# Mutations in a nanobody designed against an IS200-like transposase domain protein

The target was a transposase IS200-like domain-containing protein from Weeksellaceae.

Target sequence: MQIREQHLEESRFYHIYNRGINGQPIFLNDNHYKFFLKKTEKYLLSYFDIYAYCLMRNHFHFLLRTKELDPDIFPKSNGKTQGLHSAHHVYSKQLGKLISSYTQAFNKVEKRHGPLLESP

Starting nanobody, numbered sequentially along the chain: QVQLQESGGGLVQTGGSLRLSCKASGRYFSKYSVAWSRQAPGKQREFVASISNDGSTTYYSGSVKGRFTVSRDNAKETVYLQMNDLKPEDSAVYYCAAVLLGPDIRRLELFVYWGRGTQVTVSS

Predicted structure:
């Protein structure tokens, strides 16, 4: 399931999937897997509990749960109204940072330009 | 980010025992699987043993199976390698390494964080 097609709420389970544009490989060697895992730690572990992942040559999967957002950092307005829209933005932004950061690292070492993964 | 530091190495006679510790610092250690590797001078790094993040799965290389035991205490953020019946061919620098969850914790090339190593020397 792609990120854009899901509404991300606090404390919910999601299966997150993405793949290379036109099925192209996104991990060509061990260093690429390590880049991706470092960025997963950097961008996801503060916002998600990750229960499983699978890194395939041309796609990846996460099984994860969204963490409750700290109200001292992400204050809610209008009582308990949702941060639903703003919670979605917070989680989507972190997933986007992972994709963008990995794509930049991949493009740099592979001397390539442009998008690597299908739009979320 | 995880930082790893090995300790417990030293000089021991053939047949003796040592217990190595891999102390972690950083967030989320309980999400990381840990492997022990070793490297003798002039040789390639080799897999020794590994343990999953929750401790439920362990692996051993054939050369150490039955003699070495890997374990972990997530509350102390530490992984241990108990080495019994040591032989001169076990002499090496021993390293611990960590990977998030880890789909295959026997493949050292996928491990992201590495310690600085501790020397084990087994005299005849």
């Amino acid at each position: 399931m792609q990120i854009r097609e899901q509404h991300l709420e606090e404390s919910r389970f999601y299966h997150i999937y993405n793949r290379g544009i036109n099925g192209q490989p996104i991990f060509l060697n061990d260093n690429h897997y390590k880049f991706f895992l470092k960025k997963t730690e950097k961008y996801l572990l503060s916002y998600f509990d990750i229960y499983a992942y699978c890194l395939m040559r041309n796609h990846f999967h996460f099984l994860l749960r969204t963490k409750e957002l700290d109200p001292d950092i992400f204050p809610k307005s209008n009582g308990k109204t949702q941060g639903l829209h703003s919670a979605h933005h917070v989680y989507s932004k972190q997933l986007g940072k992972l994709i963008s950061s990995y794509t930049q690292a991949f493009n740099k070492v592979e001397k390539r330009h442009g998008p690597l993964l299908e739009s979320p | 980010q995880v930082q790893l530091q090995e300790s417990g190495g030293g000089l021991v006679q053939t047949g003796g025992s040592l217990r190595l510790s891999c102390k972690a610092s950083g967030r989320y250690f309980s999400k990381y699987s840990v492997a022990w590797s070793r490297q003798a001078p002039g040789k390639q790094r080799e897999f020794v043993a590994s343990i999953s993040n929750d401790g439920s799965t362990t692996y051993y290389s054939g050369s150490v199976k039955g003699r070495f035991t890997v374990s972990r205490d997530n509350a102390k953020e530490t992984v241990y390698l108990q080495m019994n019946d040591l032989k001169p061919e076990d002499s090496a620098v021993y390293y611990c390494a960590a990977v998030l969850l880890g789909p295959d914790i026997r493949r050292l090339e996928l491990f992201v964080y590495w310690g600085r190593g501790t020397q084990v020397t087994v005299s005849s």

All structures and binding changes described here were predicted by computation, and none was observed experimentally.

## Mutant 1: P103L

P103, in the binder's CDR3, packed against target Y53. Leucine was predicted to be tolerated, with about the same binding, and the starting sequence remained the working design. L103 only grazed Y53, and binder L100 lost its packing on that ring, so the longer side chain appeared to add nothing here.

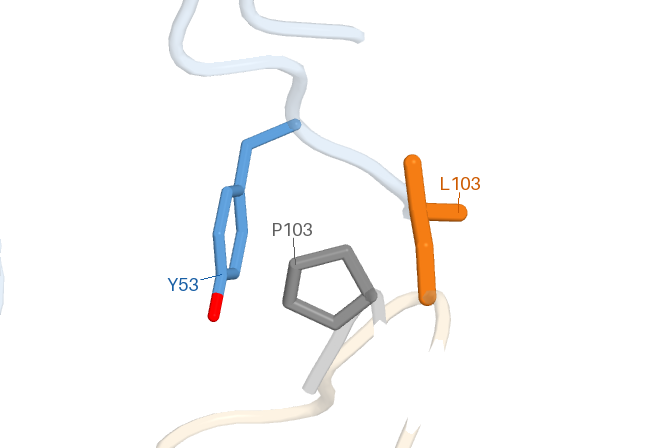
P103L beside target Y53, with the old side chain in gray, the new one in orange and the target in blue. Here and below, any dashes link polar atoms that lie close in one sampled model; some don't hold up in repeat predictions, and the text doesn't count them.

## Mutant 2: Y28A/Y32S/L110D

In CDR1, Y28 packed on target L45 and hydrogen-bonded to its backbone and to S46, while Y32 brushed E41 and L45. CDR3 residue L110 lightly contacted target D30, Y33, K34 and L37. The mutant was a far poorer predicted binder and was discarded. It could not be placed reliably on the target. Losing aromatic rings and bringing a carboxylate near target D30 could each have contributed.

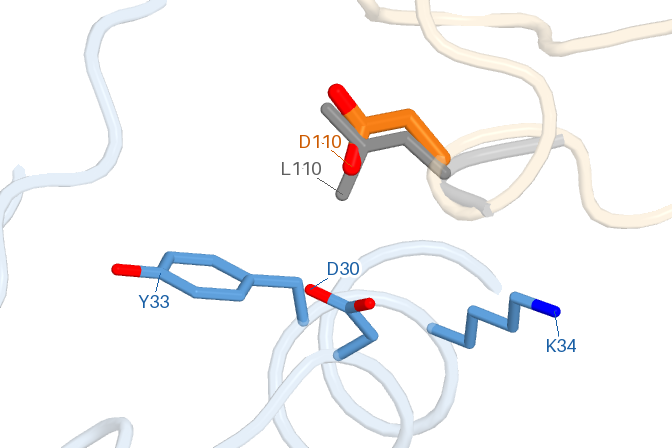
L110D, overlaid on the earlier design's pose, with target D30, Y33 and K34.

## Mutant 3: L100K

CDR3 residue L100 packed on target L45 and Y53, and its backbone hydrogen-bonded to Y53. Lysine was predicted to diminish binding severely and was not kept. No dependable pose emerged, perhaps because a charged group was costly to bury between these largely nonpolar side chains.

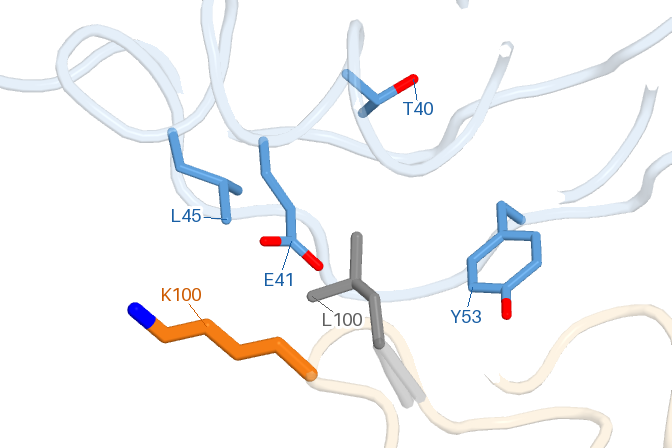
L100K with target T40, E41, L45 and Y53.

## Mutant 4: V112L

V112, late in CDR3, lay against target K34, L37 and K38. The leucine mutant outperformed the working design in silico and replaced it. L112 packed only on K34, while binder Y32 gained packing on target E41. Binder Q1 lost its backbone hydrogen bond to E41, and L100 its packing on Y53. These mixed changes did not clearly explain the gain, although leucine may have fitted better along the hydrocarbon stem of K34.

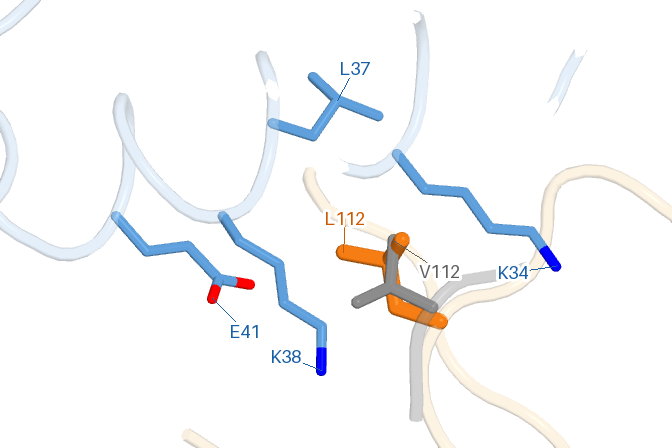
V112L with target K34, L37, K38 and E41.

## Mutant 5: V99D

CDR3 residue V99 made only glancing contact with target L37 and Y53. The predicted effect of aspartate was strongly negative, and valine stayed. The complex had no credible pose. Even a loosely packed position can be shielded from water, and this one probably offered a carboxylate no compensating partner.

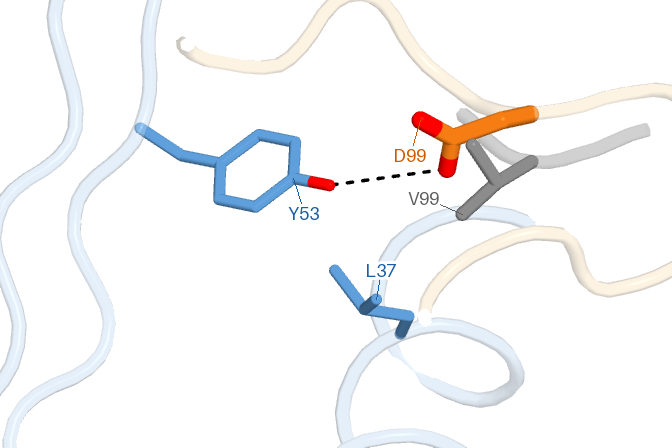
V99D with target L37 and Y53.

## Mutant 6: F111Q

F111 in CDR3 scarcely reached target K34. Glutamine was predicted to be highly damaging and was rejected. The binding geometry became uncertain, which so slight a contact could not explain. The phenyl ring may instead have supported the shape of CDR3.

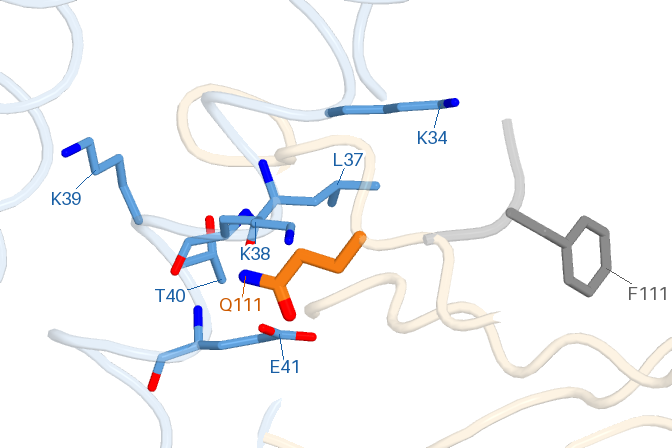
F111Q, overlaid on the earlier design's pose, with target K34 and L37 through E41.

## Mutant 7: P103R/L110M/L112P

In CDR3, P103 rested on target Y53, L110 on D30 and L112 on K34. The combination underperformed badly in silico and was dropped. No trustworthy complex was obtained. Proline at 112 could have distorted the backbone, and arginine at 103 brought charge to an aromatic contact, but the individual effects were not separable.

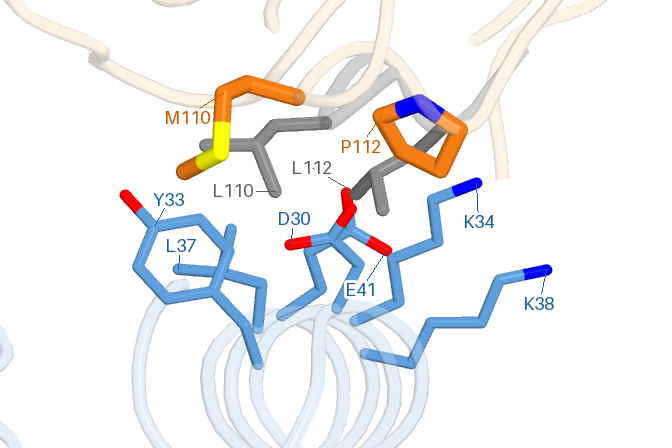
L110M/L112P, overlaid on the earlier design's pose, with target D30, Y33, K34, L37, K38 and E41.

## Mutant 8: L110F

Binder L110 packed against target D30. Phenylalanine was predicted to diminish binding, so leucine was retained. F110 only skimmed target D30, Y33 and K34. Binder R107 also lost its salt bridge to D30, and Y28 its hydrogen bond to target S46. The rigid ring may have fitted poorly and shifted the nanobody.

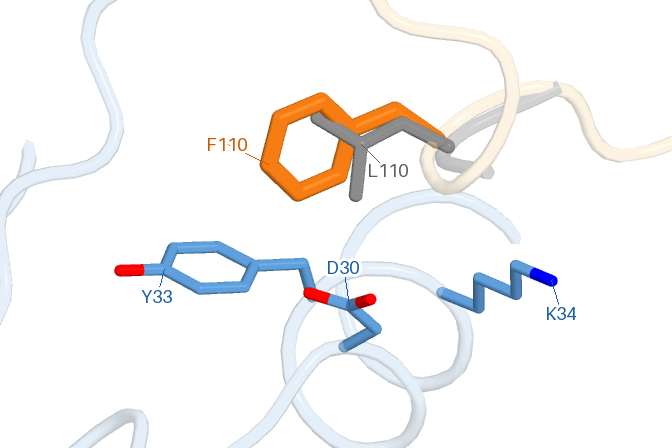
L110F with target D30, Y33 and K34.

## Mutant 9: Y32K/L100I/Y113D

Binder Y32 and Y113 both packed on target E41 and hydrogen-bonded to it. L100 contacted target T40 and L45, with its backbone bonded to Y53. This mutant was a much poorer predicted binder and was set aside. Its position on the target was unresolved. Removing both tyrosines from E41 and placing an aspartate beside that acid were plausible causes, although neither was isolated.

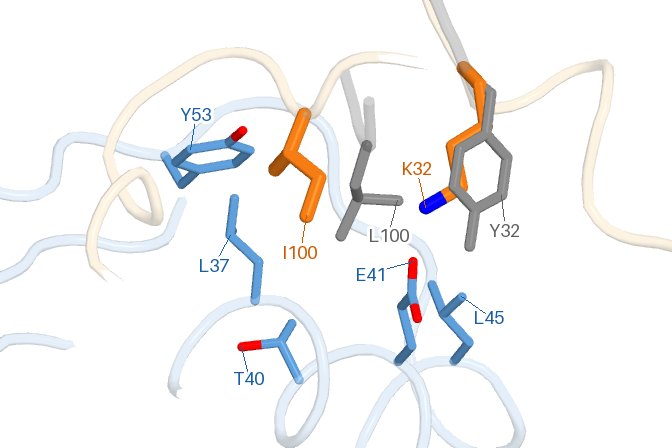
Y32K/L100I, overlaid on the earlier design's pose, with target L37, T40, E41, L45 and Y53.

## Mutant 10: Y28V

Binder Y28 packed on target L45 and hydrogen-bonded to S46. The predicted effect of valine was negative, and the working design was unchanged. V28 made no persistent contact with the target, presumably because it lacked both the reach and the hydroxyl of tyrosine.

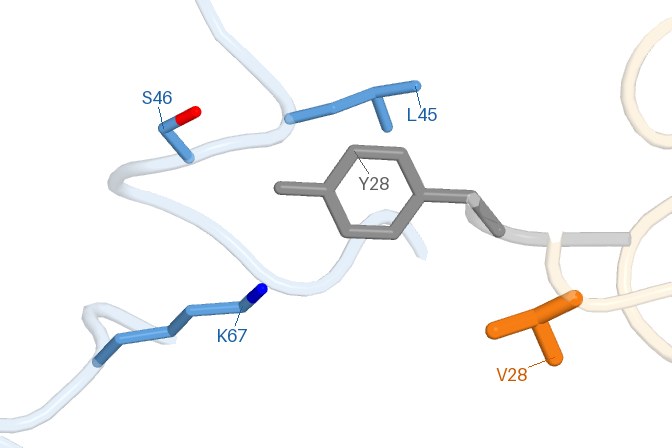
Y28V with target L45, S46 and K67.

## Mutant 11: Y32N

Binder Y32 leaned on target E41 and formed a hydrogen bond with it. Asparagine underperformed by a wide margin in silico and was not adopted. No reliable pose was found. Asparagine can also donate hydrogen bonds, so the result suggested that the length and flat surface of tyrosine mattered.

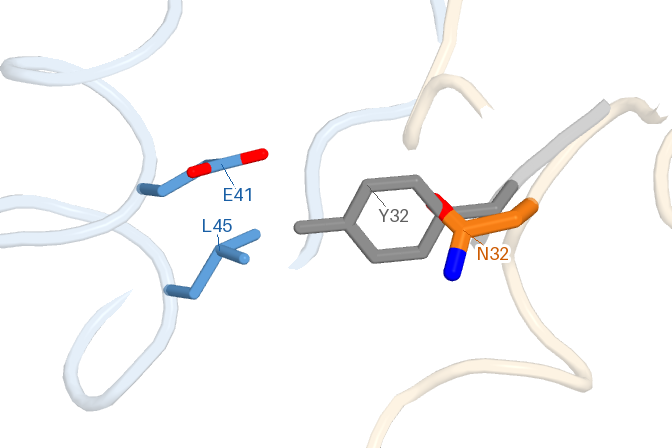
Y32N, overlaid on the earlier design's pose, with target E41 and L45.

## Mutant 12: V99I

Binder V99 sat at the edge of contact with target L37 and Y53. Isoleucine was predicted to boost binding and joined L112 in the working design. I99 now packed on L37. Its extra carbon probably closed a small nonpolar gap, consistent with the predicted intolerance of aspartate here.

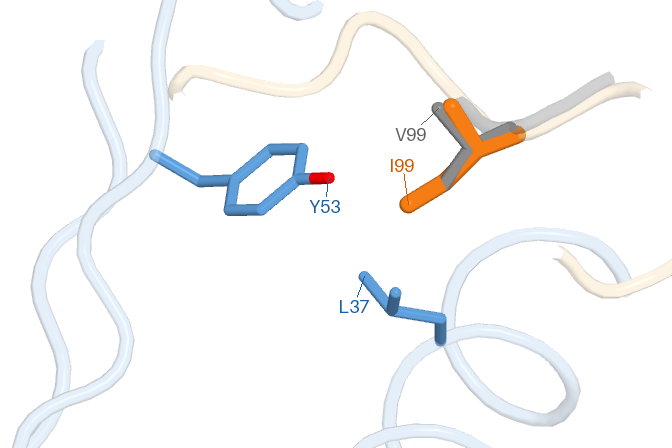
V99I with target L37 and Y53.

## Mutant 13: L100I

Binder L100 lay on target T40 and L45 and made a backbone hydrogen bond to Y53. The isoleucine mutant was a poorer predicted binder and was not carried forward. I100 kept the hydrogen bond but packed on target E41 and Y53 instead. Branching closer to the backbone apparently drew it away from T40 and L45, suggesting that shape mattered as well as hydrophobicity.

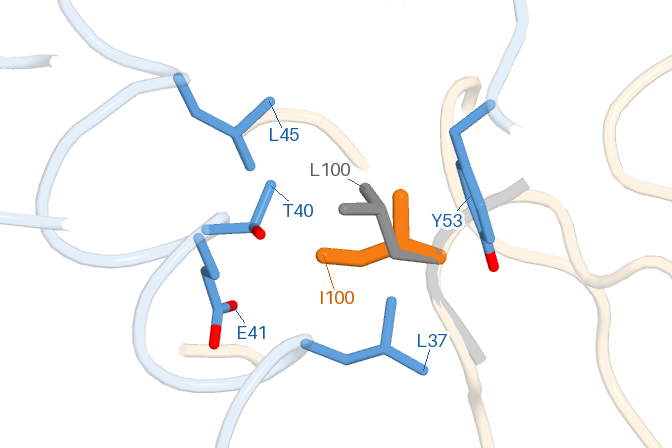
L100I with target L37, T40, E41, L45 and Y53.

## Mutant 14: K31V/L101G/L112V

CDR1 residue K31 lightly touched target D49 and I50. In CDR3, L101 packed on target I50 and Y53, and L112, in this model, on K34, L37 and K38. The mutations together were predicted to be very damaging and were discarded.

V31 packed on target L45, V112 kept the contacts of leucine, and binder L100 and E109 gained packing on target E41 and D30, respectively. G101, however, lost I50 and hardly reached Y53. That missing side chain was a likely cause, though the reversal of V112L and the change at 31 may have shared in it.

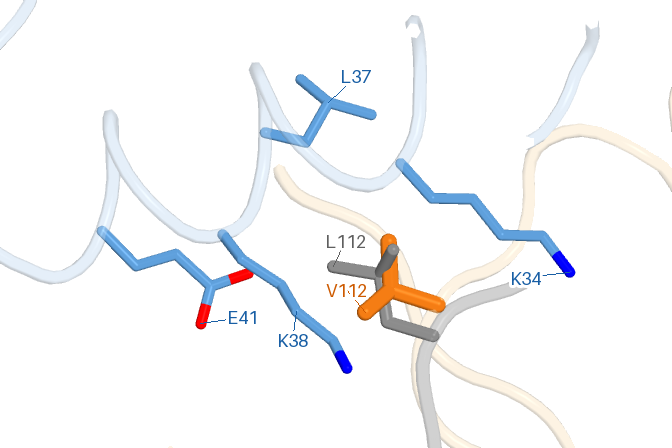
L112V with target K34, L37, K38 and E41.

## Mutant 15: D54T/P103L/I105L

Neither D54 in CDR2 nor I105 in CDR3 contacted the target consistently, whereas P103 packed on target Y53. The combination was predicted to be advantageous and became the working design.

T54 and L105 still made no lasting contact, but L103 packed on target Y33, Y53 and L55, and binder K31 gained a hydrogen bond to the backbone of target I50. The broader nonpolar contact may have helped. However, P103L alone had been neutral in the starting sequence, so the gain could not be assigned to it and may have depended on accompanying or earlier mutations.

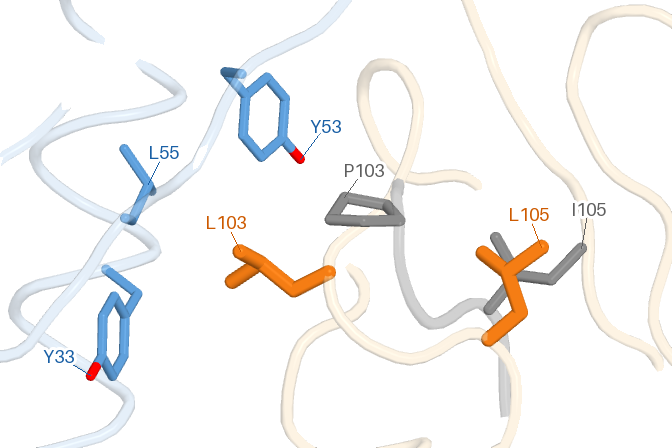
P103L/I105L with target Y33, Y53 and L55.

## Final design and target preferences

The best design overall carried D54T/V99I/P103L/I105L/V112L. It was a far better predicted binder than the starting nanobody, and its interface was modelled with confidence.

Final sequence: QVQLQESGGGLVQTGGSLRLSCKASGRYFSKYSVAWSRQAPGKQREFVASISNTGSTTYYSGSVKGRFTVSRDNAKETVYLQMNDLKPEDSAVYYCAAILLGLDLRRLELFLYWGRGTQVTVSS

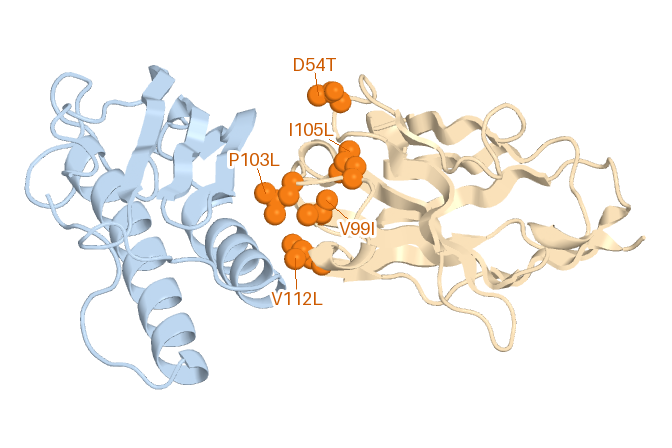
The whole final complex, with the target in pale blue, the binder in pale orange and side chains differing from the start as orange spheres.

The predictions favored closely fitted aliphatic side chains in CDR3. Binder I99 met target L37, L100 met T40 and L45, L101 covered I50, A52 and Y53, and L103 reached Y33, Y53 and L55. Backbone hydrogen bonds from binder L100 and G102 to target Y53 anchored this segment. Leucine was also preferred at binder 110, against target D30, and at 112, against K34.

Tyrosine was favored at binder 28, on target L45, and at 32, which gripped target E41 together with Y113. Position 113 was never varied alone. Binder R107 supplied a salt bridge to target D30, with further hydrogen bonds from K31 to the I50 backbone and from the E109 backbone to K34.

The predictions argued against charge at binder 99 or 100, isoleucine at 100, phenylalanine at 110 and smaller side chains at 28 or 32, and less directly against glycine at 101. They also favored keeping F111, despite its marginal contact with the target.